# Working Through a Binder for a Helix-Turn-Helix Protein

The starting binder, 91 residues long: SEREELEEQISYYSRWIDFLQRVINTAEEDLIRQAEFAEELAAASEEERAEIEAKAPDYDGATPENIENLKAFKRELIEERAELREQLANA
The target, a helix-turn-helix domain-containing protein from Bacillota: MSKNLLTIFQNEKEIIPENLISLKLGVKKRTGEQFAKATTNDGKTYIKSFSYTGVEEQKLITIPNYLNKNQRNEIIKDLARTYTQDDIADMLGVSQSTVSNVLRNNTANKK

Structure prediction before any mutation:
């Protein structure tokens, strides 16, 4: 039974074509989860993922628009509690080396 | 009415299809610019490379894989819209 990605977005009222500046679709190779990454006109990023393996689970991640590198780096550190560096790079549209450098400085126990 | 509901659904699909076409077009243009950048860099002398590398484009989402995923999604929507249009014609 095929699923239309618009059906998955039905409950996300801000994910409509008039509100979007970009959309990325893919499959996470490590987990097989399908995902959609949408950026709205106000700079927020919505990432919705789900599984087709017979276990129906969906999650939504909302990343606020950030104004500077300090805010971005705090978002990276927050996401690192849950996500791999590869995932974080994809979520934020930054390089893996950027993510690695931010987290490496954090693990050096800077206060 | 049923007719009005079908017309609203068709409109919704049409707006998504138009958006996807615009995003695909932009991504394809960005992919061409990336290829042109790669050619410029390959042809550069050692003296020119640092200046050219400083101009590297950074286009999130402009990959062949993402473009094909967007095209596949657009095709799916076109097929579903065609089914709705058939229902409307028979209503």
């Amino acid at each position: 039974m095929s699923k239309n990605l618009l059906t998955i977005f039905q409950n996300e009222k801000e994910i409509i074509p008039e509100n979007l500046i970009s959309l990325k679709l893919g499959v996470k190779k490590r987990t097989g989860e399908q995902f959609a990454k949408a950026t709205t006109n106000d700079g927020k990023t919505y990432i919705k993922s789900f599984s087709y393996t017979g276990v129906e689970e969906q999650k939504l991640i909302t990343i606020p628009n950030y104004l500077n590198k300090n805010q971005r780096n705090e978002i990276i550190k927050d996401l690192a509690r849950t996500y791999t560096q590869d995932d974080i790079a994809d979520m934020l549209g930054v390089s893996q080396s950027t993510v690695s450098n931010v987290l490496r400085n954090n693990t050096a126990n800077k206060k | 009415s049923e007719r009005e509901e079908l017309e609203e659904q068709i409109s919704y699909y049409s707006r998504w299809i138009d958006f996807l076409q615009r995003v695909i077009n932009t991504a394809e243009e960005d992919l061409i610019r990336q290829a042109e950048f790669a050619e410029e860099l390959a042809a550069a002398s050692e003296e020119e490379r640092a200046e050219i590398e400083a101009k590297a484009p950074d286009y999130d989402g402009a990959t062949p894989e993402n473009i094909e995923n967007l095209k596949a999604f657009k095709r799916e929507l076109i097929e579903e819209r065609a089914e709705l249009r058939e229902q409307l014609a028979n209503a």

Helix-turn-helix domains are best known for binding DNA. In the starting model, two binder helices cover a largely greasy patch of the target. On helix 1, Y12, Y13 and W16 rest on the target's L6, W16 also reaches I15, I16, P17 and L20, R15 pairs with E18, and F19 covers P17, L20, S22 and L23. On helix 3, N66, N69, L70, F73 and L77 line the strand from L23 to L25 and reach L5 and L6. Between the helices, the loop residue D60 forms a salt bridge with K37.

The structures, and every verdict on whether a substitution strengthens, weakens or preserves binding, are computed, not measured. Each round tests its substitutions on the best design so far.

## Round 1: R15W + N66E + F73V + E80Y

R15W + N66E + F73V + E80Y would impair recognition of the target. True?

True; recognition is predicted to be badly impaired, and the starting design stays. R15 had paired with the target's E18, N66 had bonded to the backbone of L25, and F73 had covered L5, L6 and L25; E80 had no steady contact. The variant cannot be placed reliably on the target. Losing R15's charge may contribute, but four changes together cannot be untangled.

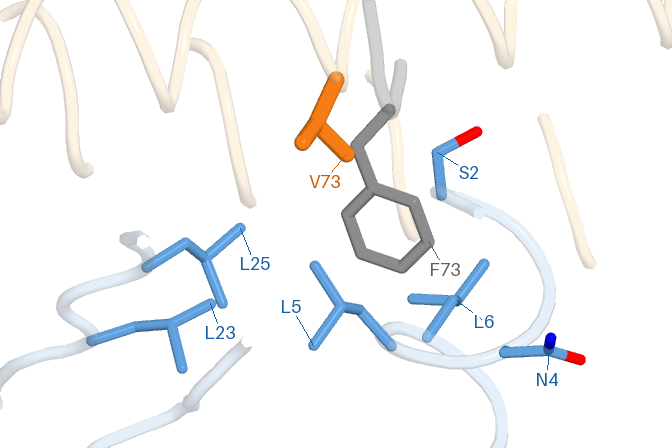
Close-up of F73V, with the old side chain gray, the new one orange and the target's S2, N4, L5, L6, L23 and L25 blue. The close-ups each come from a single predicted structure, whose polar contacts are dashed; the description keeps to bonds found in a majority of the models.

## Round 2: L70F

If L70F were made, would you call the result a stronger or weaker binder?

Much weaker, by prediction, so L70 is kept. This helix 3 leucine sits against the target's L23 and L25. Phenylalanine keeps both neighbors and adds K24, so the contact list does not explain the drop. The larger ring may simply be too bulky here.

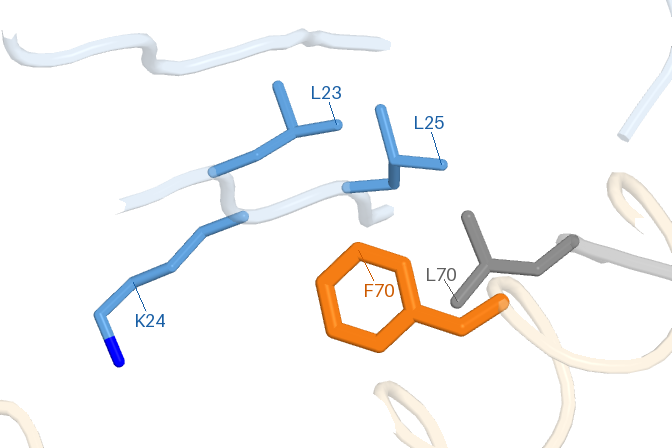
Close-up of L70F with the target's L23, K24 and L25.

## Round 3: D60A

Please excuse the basic question, but what does D60A do to affinity for the target?

It reduces it, according to the model, and D60 stays. In the loop before helix 3, D60 forms a salt bridge with the target's K37. Alanine has no charge and makes no steady contact, so the lost ion pair probably accounts for the decline.

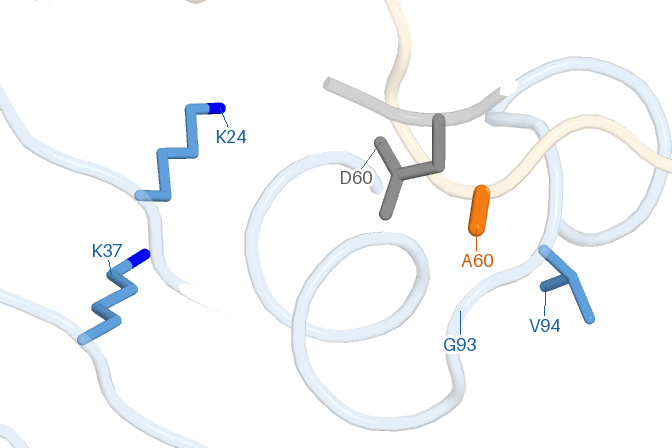
Close-up of D60A with the target's K24, K37, G93 and V94.

## Round 4: Y13H + W16T + F19T + E80K

Would you be so kind as to tell me whether the Y13H + W16T + F19T + E80K variant binds the target more tightly or more loosely than the best design so far?

More loosely, the prediction says, so none of the four is kept. H13 loses Y13's contact with the target's L6, and T16 only grazes L6 and P17, where W16 had spanned five residues. T19 still meets P17 and L20 and bonds to P17's backbone, while position 80 touches nothing steadily before or after. The binder also shifts: Y12 gains P17 and F73 gains N4, but N69 no longer packs against L25. The shrunken greasy surface on helix 1 is a plausible cause, though no single substitution can be blamed.

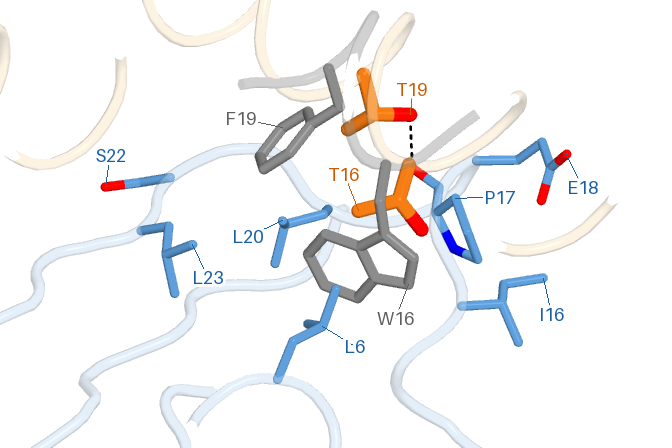
Close-up of W16T and F19T with the target's L6, I16, P17, E18, L20, S22 and L23.

## Round 5: Y12F

Kindly let me know what you would expect Y12F to do to the strength of binding, if anything.

Probably nothing: the predicted strength is about the same, and Y12 stays. On helix 1, both side chains rest on the target's L6. The ring seems to matter more than the hydroxyl. Elsewhere, the binder's D58 gains contact with K69, without visible benefit.

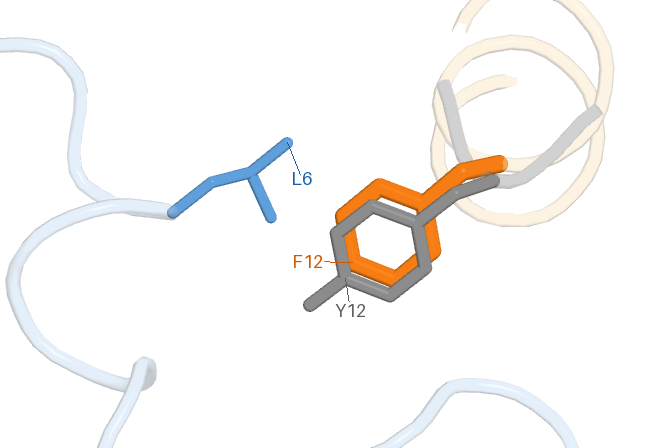
Close-up of Y12F with the target's L6.

## Round 6: E80D

E80D would impair recognition of the target. True?

Not true; recognition is predicted to stay steady, and E80 is kept. Near the end of helix 3, E80 has no steady partner, whereas D80 hydrogen-bonds to the target's N4. The negative charge is unchanged, and one added polar contact at this spot appears to be worth little.

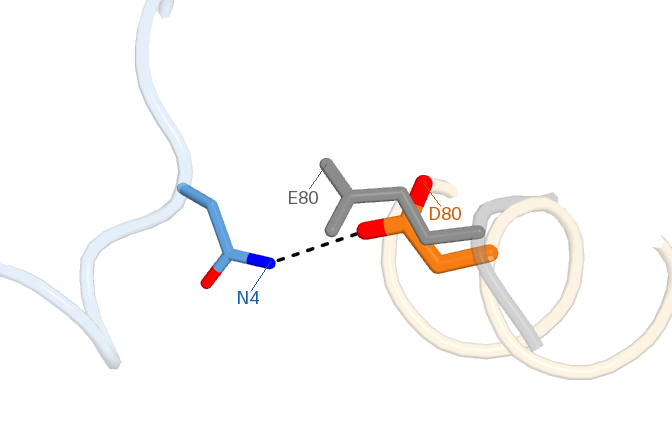
Close-up of E80D with the target's N4.

## Round 7: F19V + N66R + E76L + L77K

If F19V + N66R + E76L + L77K were made, would you call the result a stronger or weaker binder?

Much weaker, in the model's estimate, so all four are dropped. F19 had covered the target's P17, L20, S22 and L23, N66 had met K24 and L25, and L77 had sat on L6; E76 had no steady contact. The new complex has no trustworthy arrangement from which to read contacts. Putting a charged lysine where L77 met greasy L6 may hurt, but the shares cannot be separated.

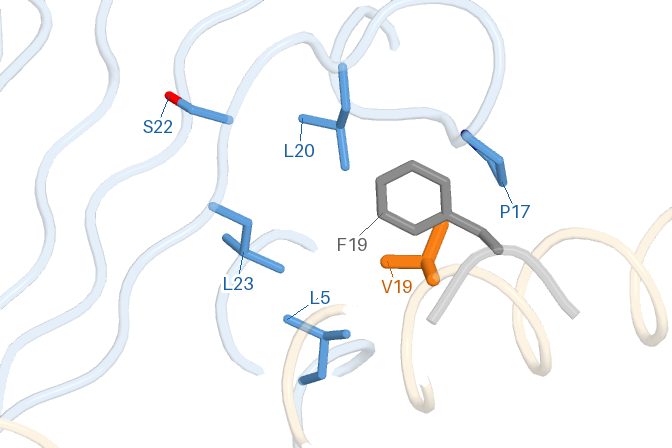
Close-up of F19V with the target's L5, P17, L20, S22 and L23.

## Round 8: R15M + F19M + N69A + L70F

Please excuse the basic question, but what does R15M + F19M + N69A + L70F do to affinity for the target?

It reduces it greatly, by prediction, and the best design so far is unchanged. The set removes R15's salt bridge with the target's E18, F19's ring over P17 through L23, and N69's bond to the backbone of L25. Again no dependable pose emerges. L70F alone was already predicted to be far worse, so it may carry much of the damage; the other three remain unjudged.

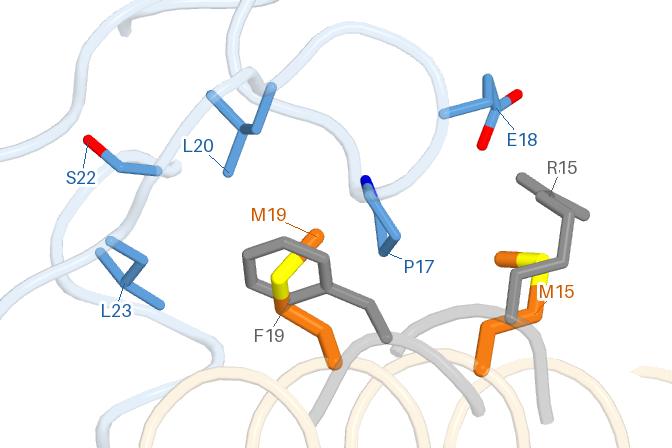
Close-up of F19M and R15M with the target's P17, E18, L20, S22 and L23.

## Round 9: R15Q

Would you be so kind as to tell me whether the R15Q variant binds the target more tightly or more loosely than the best design so far?

More loosely, the model suggests, and R15 stays. On helix 1, Q15 still lies against the target's P17 but no longer has the salt bridge with E18. Glutamine is polar yet uncharged, so the missing charge is the likely reason.

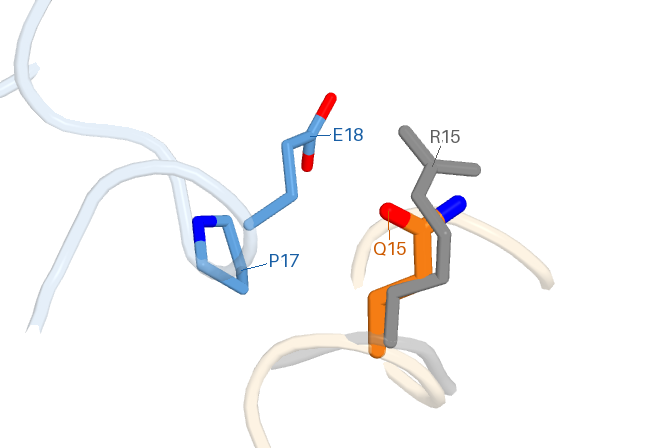
Close-up of R15Q with the target's P17 and E18.

## Round 10: L77M

Kindly let me know what you would expect L77M to do to the strength of binding, if anything.

Probably weaken it, so L77 is retained. M77 on helix 3 still packs against the target's L6, but Y12 and Y13 across on helix 1 both lose their hold on that same residue. Methionine's longer side chain may crowd the shared spot.

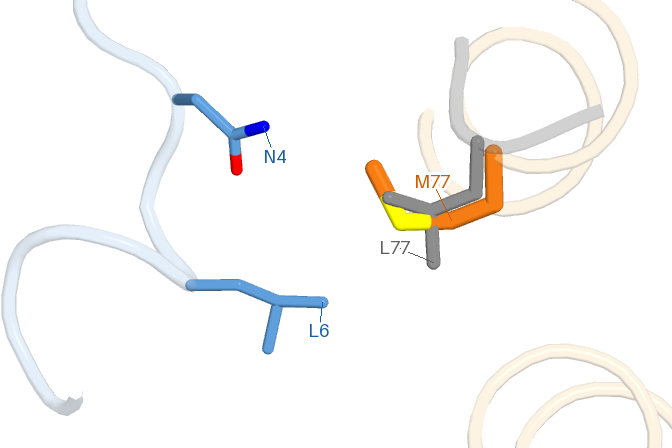
Close-up of L77M with the target's N4 and L6.

## Round 11: L70V

L70V would impair recognition of the target. True?

Not true; recognition is predicted to improve, and V70 is carried forward. It touches the target's L23 and L25 more lightly than L70 did, and N69 stops packing on L25. In exchange, R15 packs on E18, F19 reaches I21, and Y59 hydrogen-bonds to the backbone of I21. A smaller side chain may let its neighbors settle better.

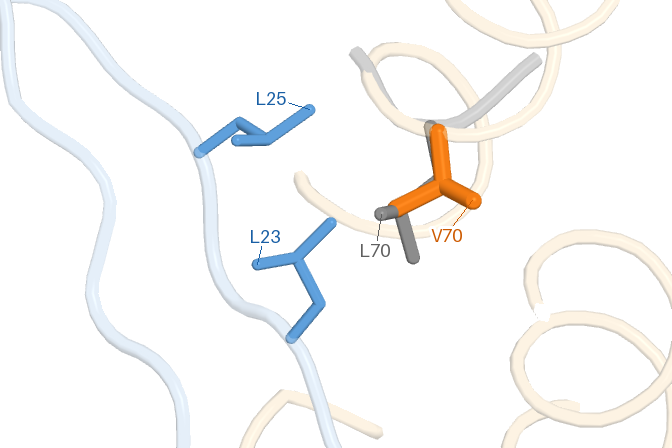
Close-up of L70V with the target's L23 and L25.

## Round 12: F19T + N66E + N69F + F73A

If F19T + N66E + N69F + F73A were made, would you call the result a stronger or weaker binder?

Stronger, by prediction, and all four join V70 in the best design so far. T19 gives up the target's I21, S22 and L23 but keeps P17 and L20, adding a bond to P17's backbone. E66 trades N66's backbone bonds and K24 contact for packing on L25. F69 spreads over L25, G26 and V27, while A73 barely meets L5 and L25. The pose shifts: the binder's L20 now reaches the target's L5, and R22 bonds to the backbone of the target's L20, while Y59 loses its contacts with I21 and S22. F69's broad nonpolar ring may offset the loss of F73's, but the credit belongs to the set.

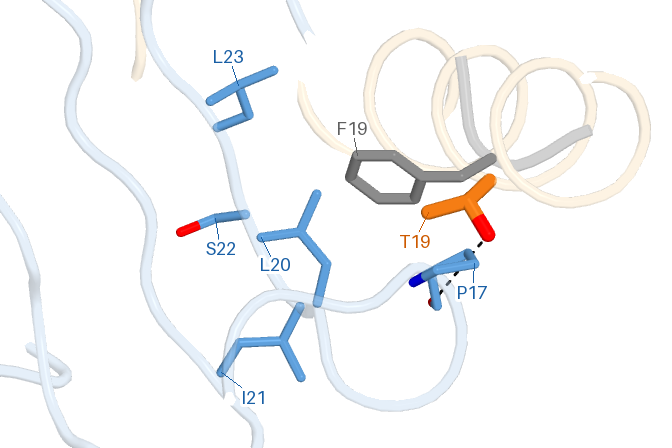
Close-up of F19T with the target's P17, L20, I21, S22 and L23.

## Round 13: R15F

Please excuse the basic question, but what does R15F do to affinity for the target?

It reduces it severely, in the prediction, so R15 remains. R15 packs on the target's P17 and pairs with E18. With phenylalanine, no pose can be relied on. A greasy ring cannot answer E18's negative charge, which probably matters here as it did with R15Q.

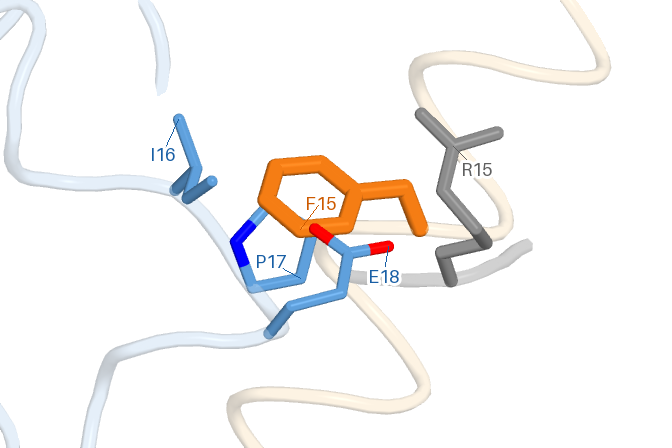
Close-up of R15F, the variant laid onto the earlier design's pose, with the target's I16, P17 and E18.

## Round 14: G61A

Would you be so kind as to tell me whether the G61A variant binds the target more tightly or more loosely than the best design so far?

More tightly, the model predicts, and A61 is carried forward. In the loop, G61's backbone had hydrogen-bonded to the target's K24; A61 only brushes it. Meanwhile Y13 gains a hydrogen bond to N4, and D58 gains a backbone-to-backbone one with K69. Alanine is less flexible than glycine, which may steady the loop.

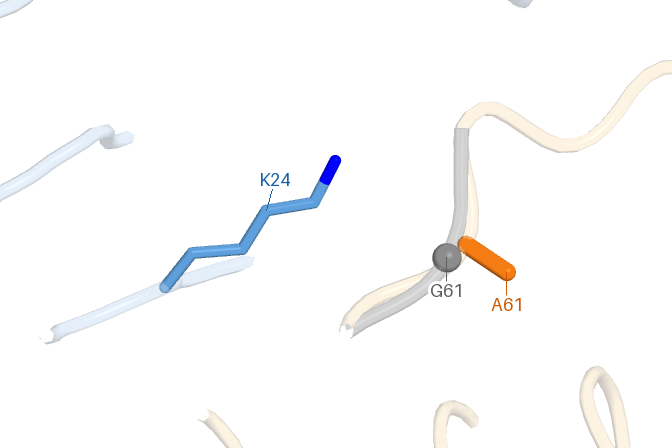
Close-up of G61A with the target's K24.

## Round 15: A62R

Kindly let me know what you would expect A62R to do to the strength of binding, if anything.

Probably weaken it, so A62 stays. R62 still packs on the target's K24 and adds a bond to the backbone of L23, and A61's backbone bonds to K24. But Y13 loses N4, and D58 loses N68 and K69. Placing one positive charge beside another, K24, is a likely cost.

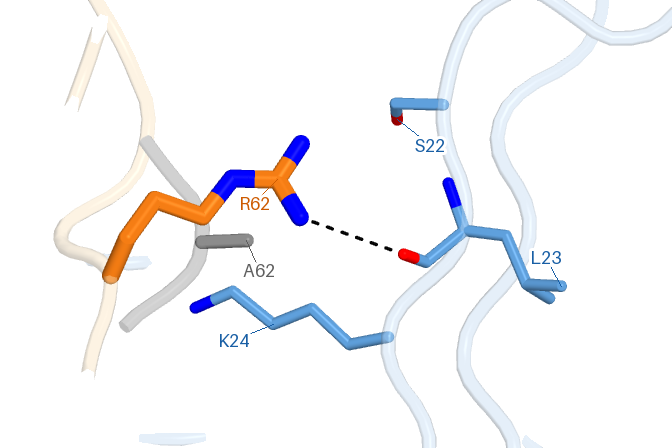
Close-up of A62R with the target's S22, L23 and K24.

## Round 16: Y13V

Y13V would impair recognition of the target. True?

Not true; recognition is predicted to hold steady, though Y13 is kept. V13 only skims the target's L6 and loses the hydrogen bond to N4. Y12 also lets go of L6, and E80 of N4. These losses would suggest a decline, so the contacts do not explain the result.

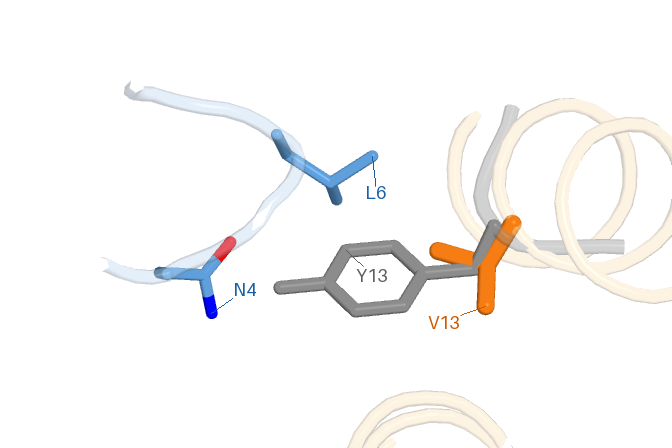
Close-up of Y13V with the target's N4 and L6.

## Round 17: V70L

If V70L were made, would you call the result a stronger or weaker binder?

Weaker, by prediction, and V70 stays. Leucine still packs on the target's L23 and L25, but elsewhere Y13 loses N4, V23 loses S22 and D58 loses N68. As in the earlier rounds at this position, the smaller side chain seems to fit better.

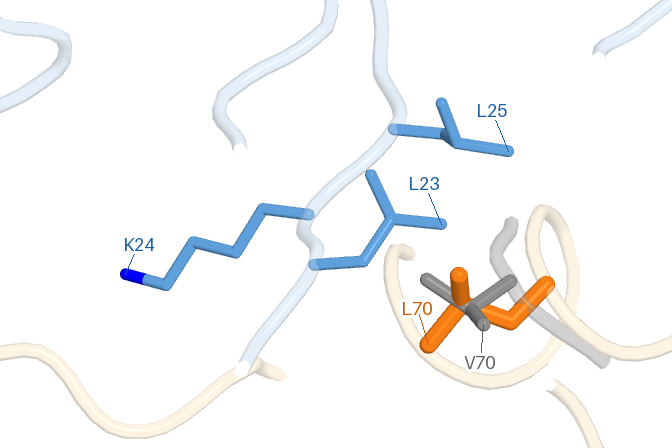
Close-up of V70L with the target's L23, K24 and L25.

## Round 18: L20S

Please excuse the basic question, but what does L20S do to affinity for the target?

It reduces it, the model indicates, so the binder's L20 is kept. That leucine packs on the target's L5, which S20 scarcely reaches. L77 picks up L5, but Y13 and E80 lose contacts with N4, and D60 loses Y66. Serine is small and polar, a poor match for a greasy neighbor.

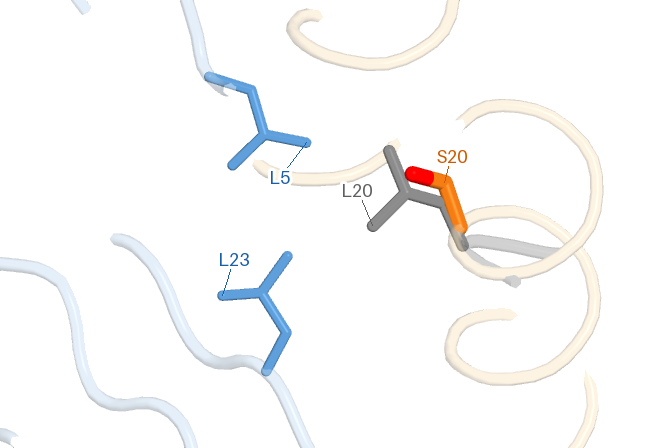
Close-up of L20S with the target's L5 and L23.

## The design that remains

The overall best is the round 14 design, with F19T, G61A, N66E, N69F, L70V and F73A relative to the start. It is predicted to bind far better than the starting design.

The final binder: SEREELEEQISYYSRWIDTLQRVINTAEEDLIRQAEFAEELAAASEEERAEIEAKAPDYDAATPEEIEFVKAAKRELIEERAELREQLANA

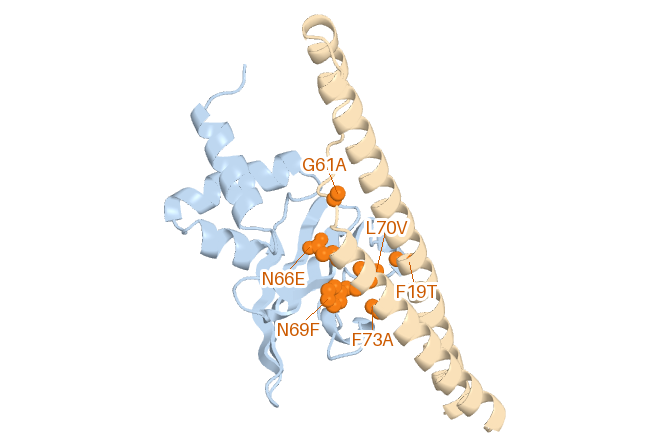
The whole final complex, with the target pale blue, the binder pale orange and the side chains that differ from the start as orange spheres.

## What this target wants from a binder

The predictions favor a greasy helix 1 face with one positive charge in it. Position 15 wants arginine, for the target's E18: glutamine and phenylalanine both fare worse alone. Position 20 wants a nonpolar side chain for L5. W16 covers the most target residues, and the one set that removed it did worse, though in company. Positions 12 and 13 are more forgiving, since Y12F and Y13V each change little.

On helix 3, position 70 favors valine over leucine, and leucine over phenylalanine, against L23 and L25. Position 77 favors leucine over methionine near L6. Threonine at 19, glutamate at 66, phenylalanine at 69 and alanine at 73 work as a set; their separate worth is unknown.

In the loop, the predictions favor a negative charge at 60, near the target's lysines, alanine over glycine at 61, and a small side chain rather than arginine at 62. Best avoided are uncharged replacements at 15 and 60, extra bulk at 70 and added positive charge beside K24.